Mutating a minibinder against an ABC transporter substrate-binding protein

The starting design was an 81-residue helical minibinder that rested mainly by its first and third helices on the target, an ABC transporter substrate-binding protein from Peptostreptococcaceae (possibly a single domain of it). All structures and binding outcomes here were computational predictions, and none was measured experimentally.

Target sequence: MKLKKLCSVFLLSSLILTGCSKASDGEAKEINNNVNVVSATVAATQVLDKLDATLVGIPTTKSDLPEKYKNLPEVGQAMNPDLEIVASLKPDVFIVDSMFKENVEKSMKEYNLDTFYFETGTYTQFLKSIEDLGEKINKQSEAKKLIDELEGVEQSVAEKDKKTR

Starting binder sequence: NSLLSEEDEEEVFKAAFKIVLNPGYEPSIEEFKELLKNQGNVSMVRLAVEIYVLIFVKDEKRKKKIKKKFDEAVEEYLKSQ

Binder helix 1 lay against the target stretch from T120 to F126. Helix 3 followed the target helix running from E149 to D161, and its far end reached target A43 and Q46. Just beyond it, binder K58 formed a salt bridge with target D49. Each variant was compared with the template, meaning the best design so far, and replaced it only if predicted to bind better.

The first variant carried I55R, near the end of helix 3, where the isoleucine had packed against target Q46 and F126. Following the mutation, the complex showed severely impaired predicted binding. No reliable pose emerged, probably because a long, charged side chain was poorly suited to a site beside an aromatic ring.

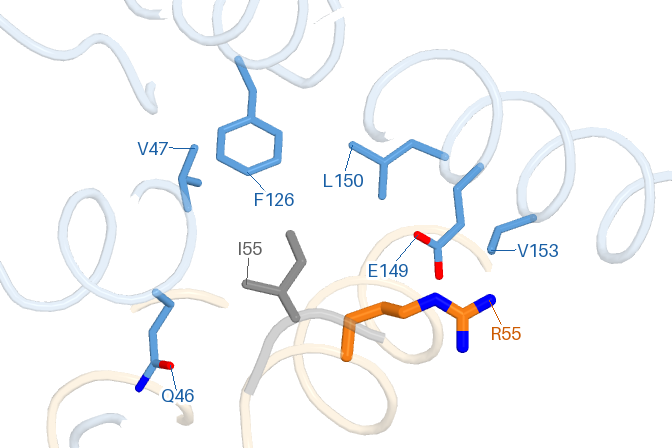
I55R with target Q46, V47, F126 and L150, showing the old side chain in gray, the new one in orange and target residues in blue. Throughout, dashed lines are the polar contacts of just the one model drawn; only those that persist from model to model count as bonds in the text.

L47Q changed a helix 3 leucine that lay on target V153, E154 and V157. As far as predicted binding went, it was detrimental. The variant could not be placed with confidence, suggesting that a polar amide was a poor substitute for leucine against the two valines.

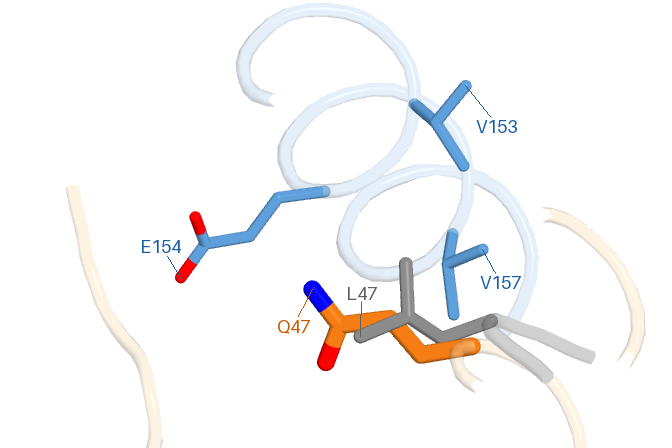
L47Q with target V153, E154 and V157.

R46V replaced the neighboring arginine, which rested on target V157 and K160, close to the lysine's positive charge. The modelled grip on the target loosened sharply, and no dependable pose remained. Any relief from charge repulsion was apparently outweighed, perhaps because valine has less reach and is less favorable in a helix.

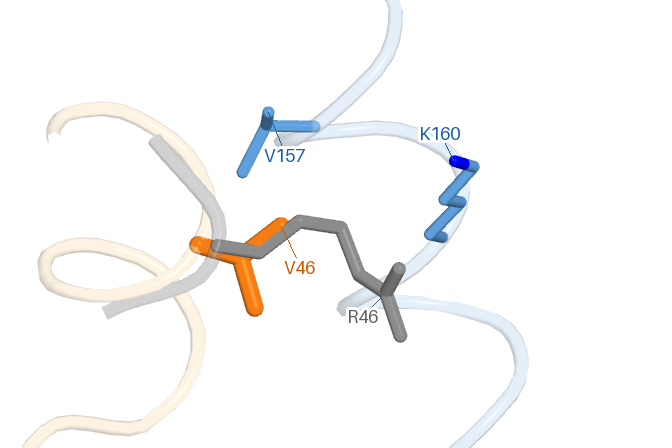
R46V with target V157 and K160.

L3Y+L47S altered both L3, which touched target A158 from the start of helix 1, and the leucine on target V153, E154 and V157. The complex showed greatly impaired predicted binding, with no well-defined pose. Losing the nonpolar side chain at position 47 would fit the L47Q result, but the tyrosine's share could not be separated.

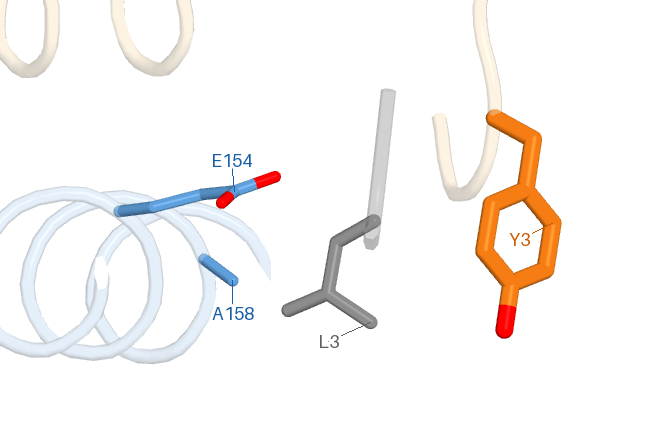
L3Y with target E154 and A158, the variant laid onto the earlier design's pose.

L3F+F13L changed the leucine on target A158 together with a helix 1 phenylalanine that packed against target T122, Y123 and F126. The pair was predicted to be beneficial and became the template. Binder F3 spread across target E154, V157 and A158, while L13 kept the old contacts and added T120. Elsewhere, binder P23 met target K62, and binder R46 formed a salt bridge with target D161. Broader packing may have helped, though this comparison could credit neither mutation alone.

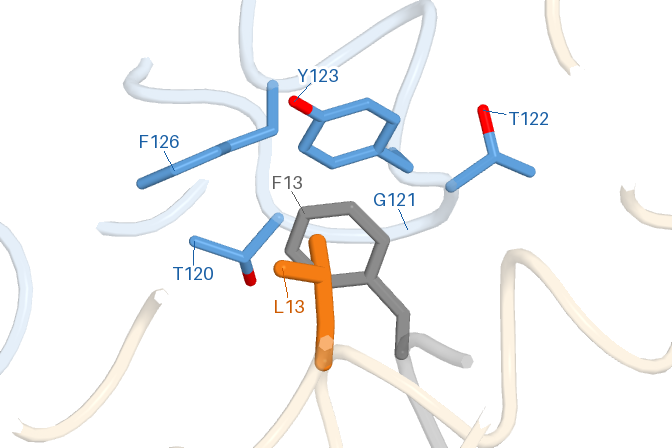
F13L with target T120, G121, T122, Y123 and F126.

L13F kept F3 but reverted the leucine lying on target T120, T122, Y123 and F126. The predicted grip loosened, so L13 stayed. The phenylalanine touched the same residues, but binder F3 lost target V157 and binder I55 lost target V47. In this background, the larger ring may have slightly changed how the binder was seated.

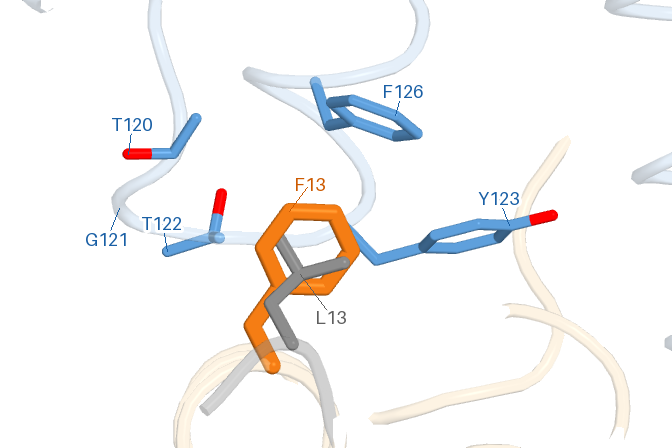
L13F with target T120, G121, T122, Y123 and F126.

E50I replaced a helix 3 glutamate that leaned on target V153. Following this mutation, computed binding was heavily impaired, and the pose became uncertain. Isoleucine is a natural partner for valine, so the contact did not explain the loss. A branched, nonpolar side chain may have fitted poorly here.

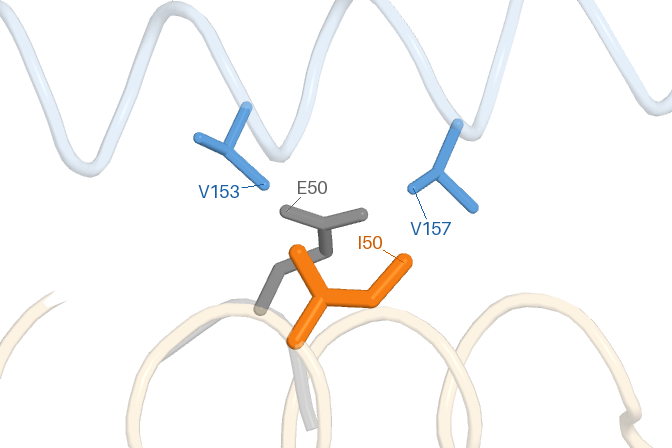
E50I with target V153 and V157.

R46K+L54R changed the arginine that lay on target V157 and K160 and paired with D161, along with a helix 3 leucine on target E149 and L150. For predicted binding, the combination was strongly detrimental, leaving no trustworthy pose. Lysine kept the charge but lacked arginine's broad hydrogen-bonding tip, while R54 put a charge where leucine had met leucine. Either could have been responsible.

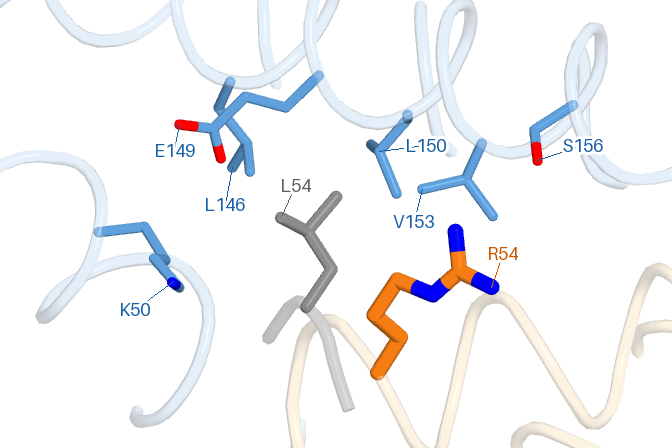
L54R with target K50, L146, E149, L150, V153 and S156.

F56H swapped the phenylalanine at the end of helix 3, which in the template packed against target Q46. The modelled grip loosened. Histidine kept that contact and added a hydrogen bond to the glutamine, but binder R46 lost its salt bridge with target D161. The new bond seemingly did not make up for a smaller, more polar ring.

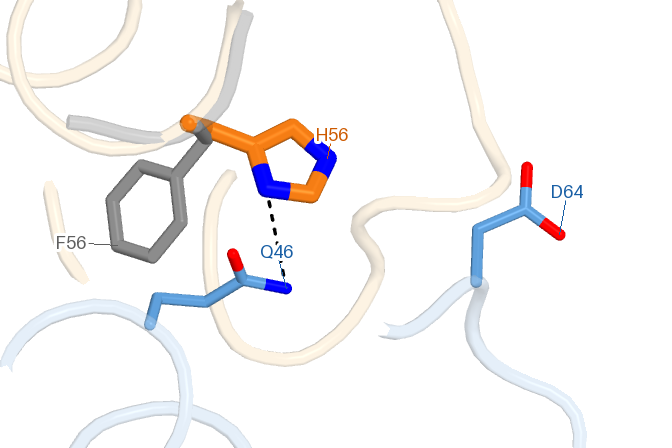
F56H with target Q46 and D64.

F3S+E50Q replaced the ring covering target E154, V157 and A158 and the glutamate on target V153. The complex showed impaired predicted binding. Binder S3 had no lasting contact with the target, whereas Q50 still rested on V153. The lost ring packing was the more visible explanation, although removing the charge could also have mattered.

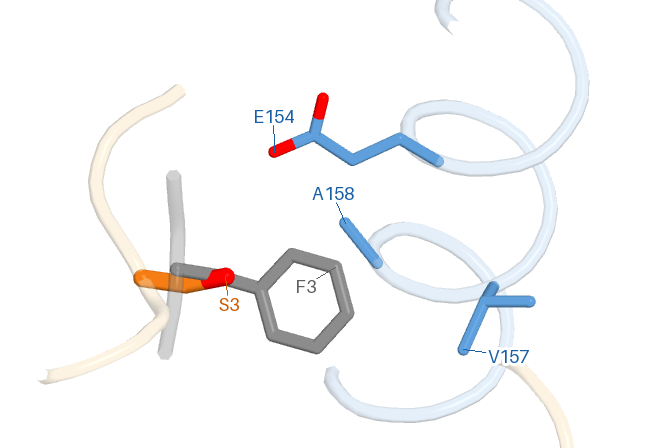
F3S with target E154, V157 and A158.

S43A changed a serine early in binder helix 3 that touched and hydrogen-bonded to target D161. As far as computed binding went, it was beneficial, and the template now carried L3F+F13L+S43A. Alanine kept the contact without the hydrogen bond. It may have stabilized the helix, and an exposed hydrogen bond often gains little because water competes for it.

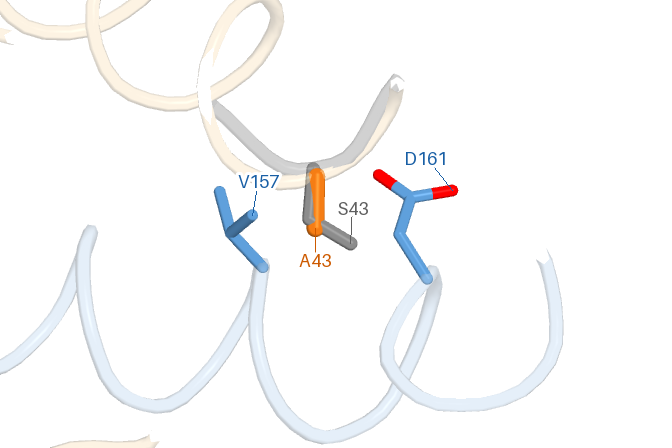
S43A with target V157 and D161.

A43R+R46L changed that alanine beside target D161 and the arginine spanning target V157, K160 and D161. The predicted grip loosened drastically, and no convincing pose was found. Offering an arginine one helical turn away did not compensate for removing R46, though crowding at position 43 could also have caused the loss.

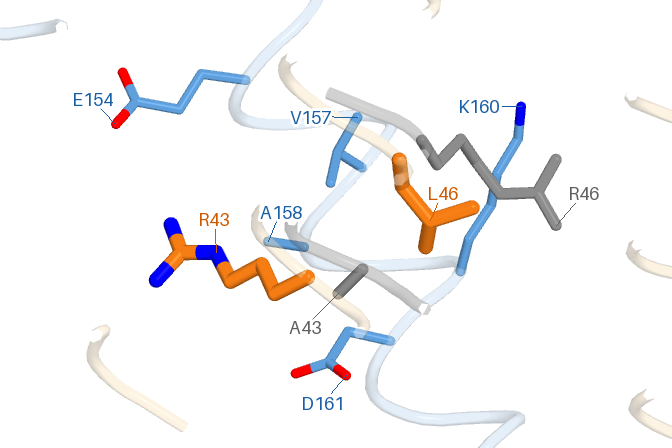
A43R+R46L with target E154, V157, A158, K160 and D161.

V20M lengthened a helix 1 valine that only grazed target V42 and S63. The complex showed essentially unchanged predicted binding, and the mutation was not kept. Methionine packed against target V42 and A43, but binder F3 lost target V157, and binder E9 and V12 lost contacts with target Y123. The gains and losses may have cancelled.

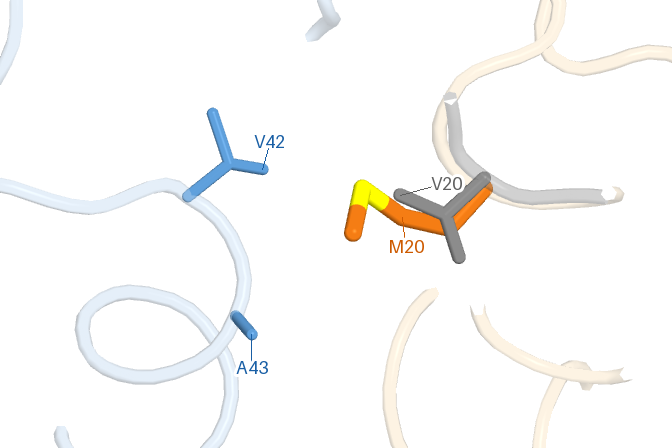
V20M with target V42 and A43.

L13F was then made on the template containing S43A, where the leucine touched target T120, T122 and F126. This time it was predicted to be highly beneficial, and it was carried forward. Binder F13 packed on target T122 and Y123. Binder E9 gave up its contacts with target Y123 and T124, while E10 formed hydrogen bonds to both their backbones and to T124 itself. Only S43A distinguished this variant from the earlier reversion, so the best side chain at position 13 apparently depended on its background. The contacts did not reveal how the two sites were linked.

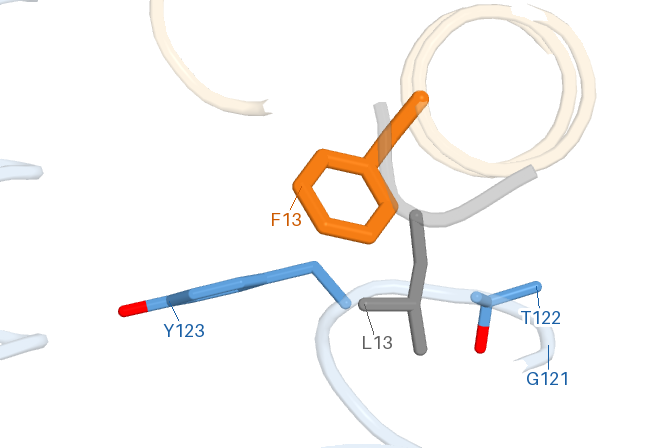
L13F with target G121, T122 and Y123, the old binder laid onto the new pose.

L54Q replaced the leucine that packed on target E149 and made a backbone hydrogen bond with target K50. The modelled grip loosened greatly, and the template was retained. The pose shifted, with Q54 now against target V153. Binder E9, E10 and K14 picked up target T122, G121 and M99, respectively, but E10 lost its packing on T122 and its hydrogen bonds to the Y123 and T124 backbone. The leucine had probably helped hold the whole binder in register, consistent with the loss seen for R46K+L54R.

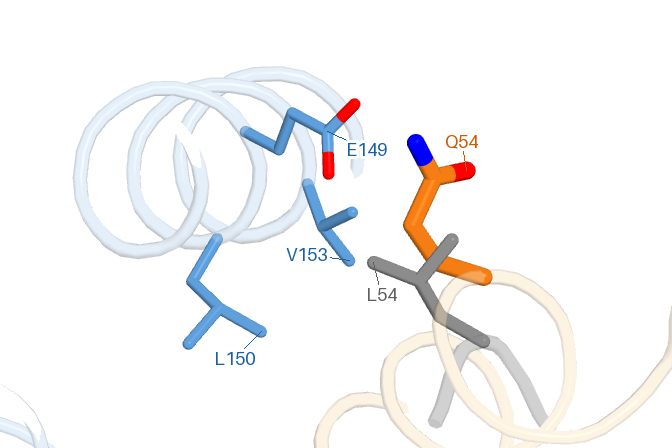
L54Q with target E149, L150 and V153.

The best design overall was therefore L3F+S43A, with F13 restored. It was predicted to bind far better than the starting design, and its interface was modelled with confidence.

Final binder sequence: NSFLSEEDEEEVFKAAFKIVLNPGYEPSIEEFKELLKNQGNVAMVRLAVEIYVLIFVKDEKRKKKIKKKFDEAVEEYLKSQ

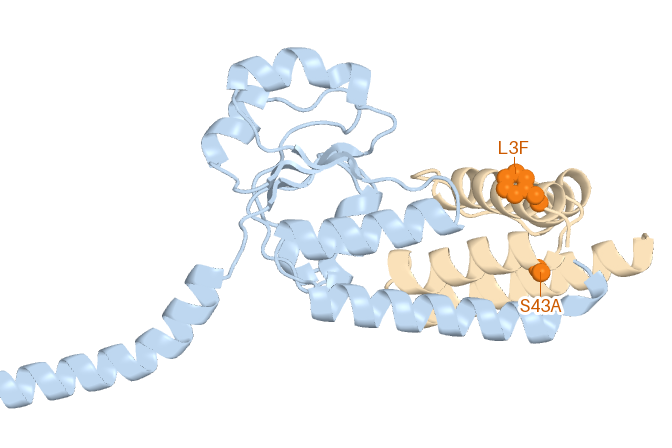
The final complex, with the target in pale blue, the binder in pale orange and the side chains that differ from the start as orange spheres.

Against this target, the predictions favored a nonpolar face on binder helix 3. L47, I51, I55 and F56 together covered target V47, Y123, F126, L150 and V153, with L54 alongside on target E149. Polar or charged replacements at binder positions 47, 54, 55 and 56 all lowered predicted binding, even one that added a hydrogen bond. Around this face, the models favored R46 paired with target D161, a small alanine at binder position 43, and glutamate at position 50. Nonpolar substitutes for R46 or E50 fared poorly. The salt bridge from binder K58 to target D49 persisted but was not tested.

On helix 1, the favored arrangement put binder F13 and F17 against the target's T120 to F126 stretch, with E10 bonded to its backbone. Phenylalanine beat leucine at position 13 only with S43A present. F3 was retained, although it was not among the final interface contacts and its own contribution remained uncertain. Extra packing at binder position 20 brought no predicted gain.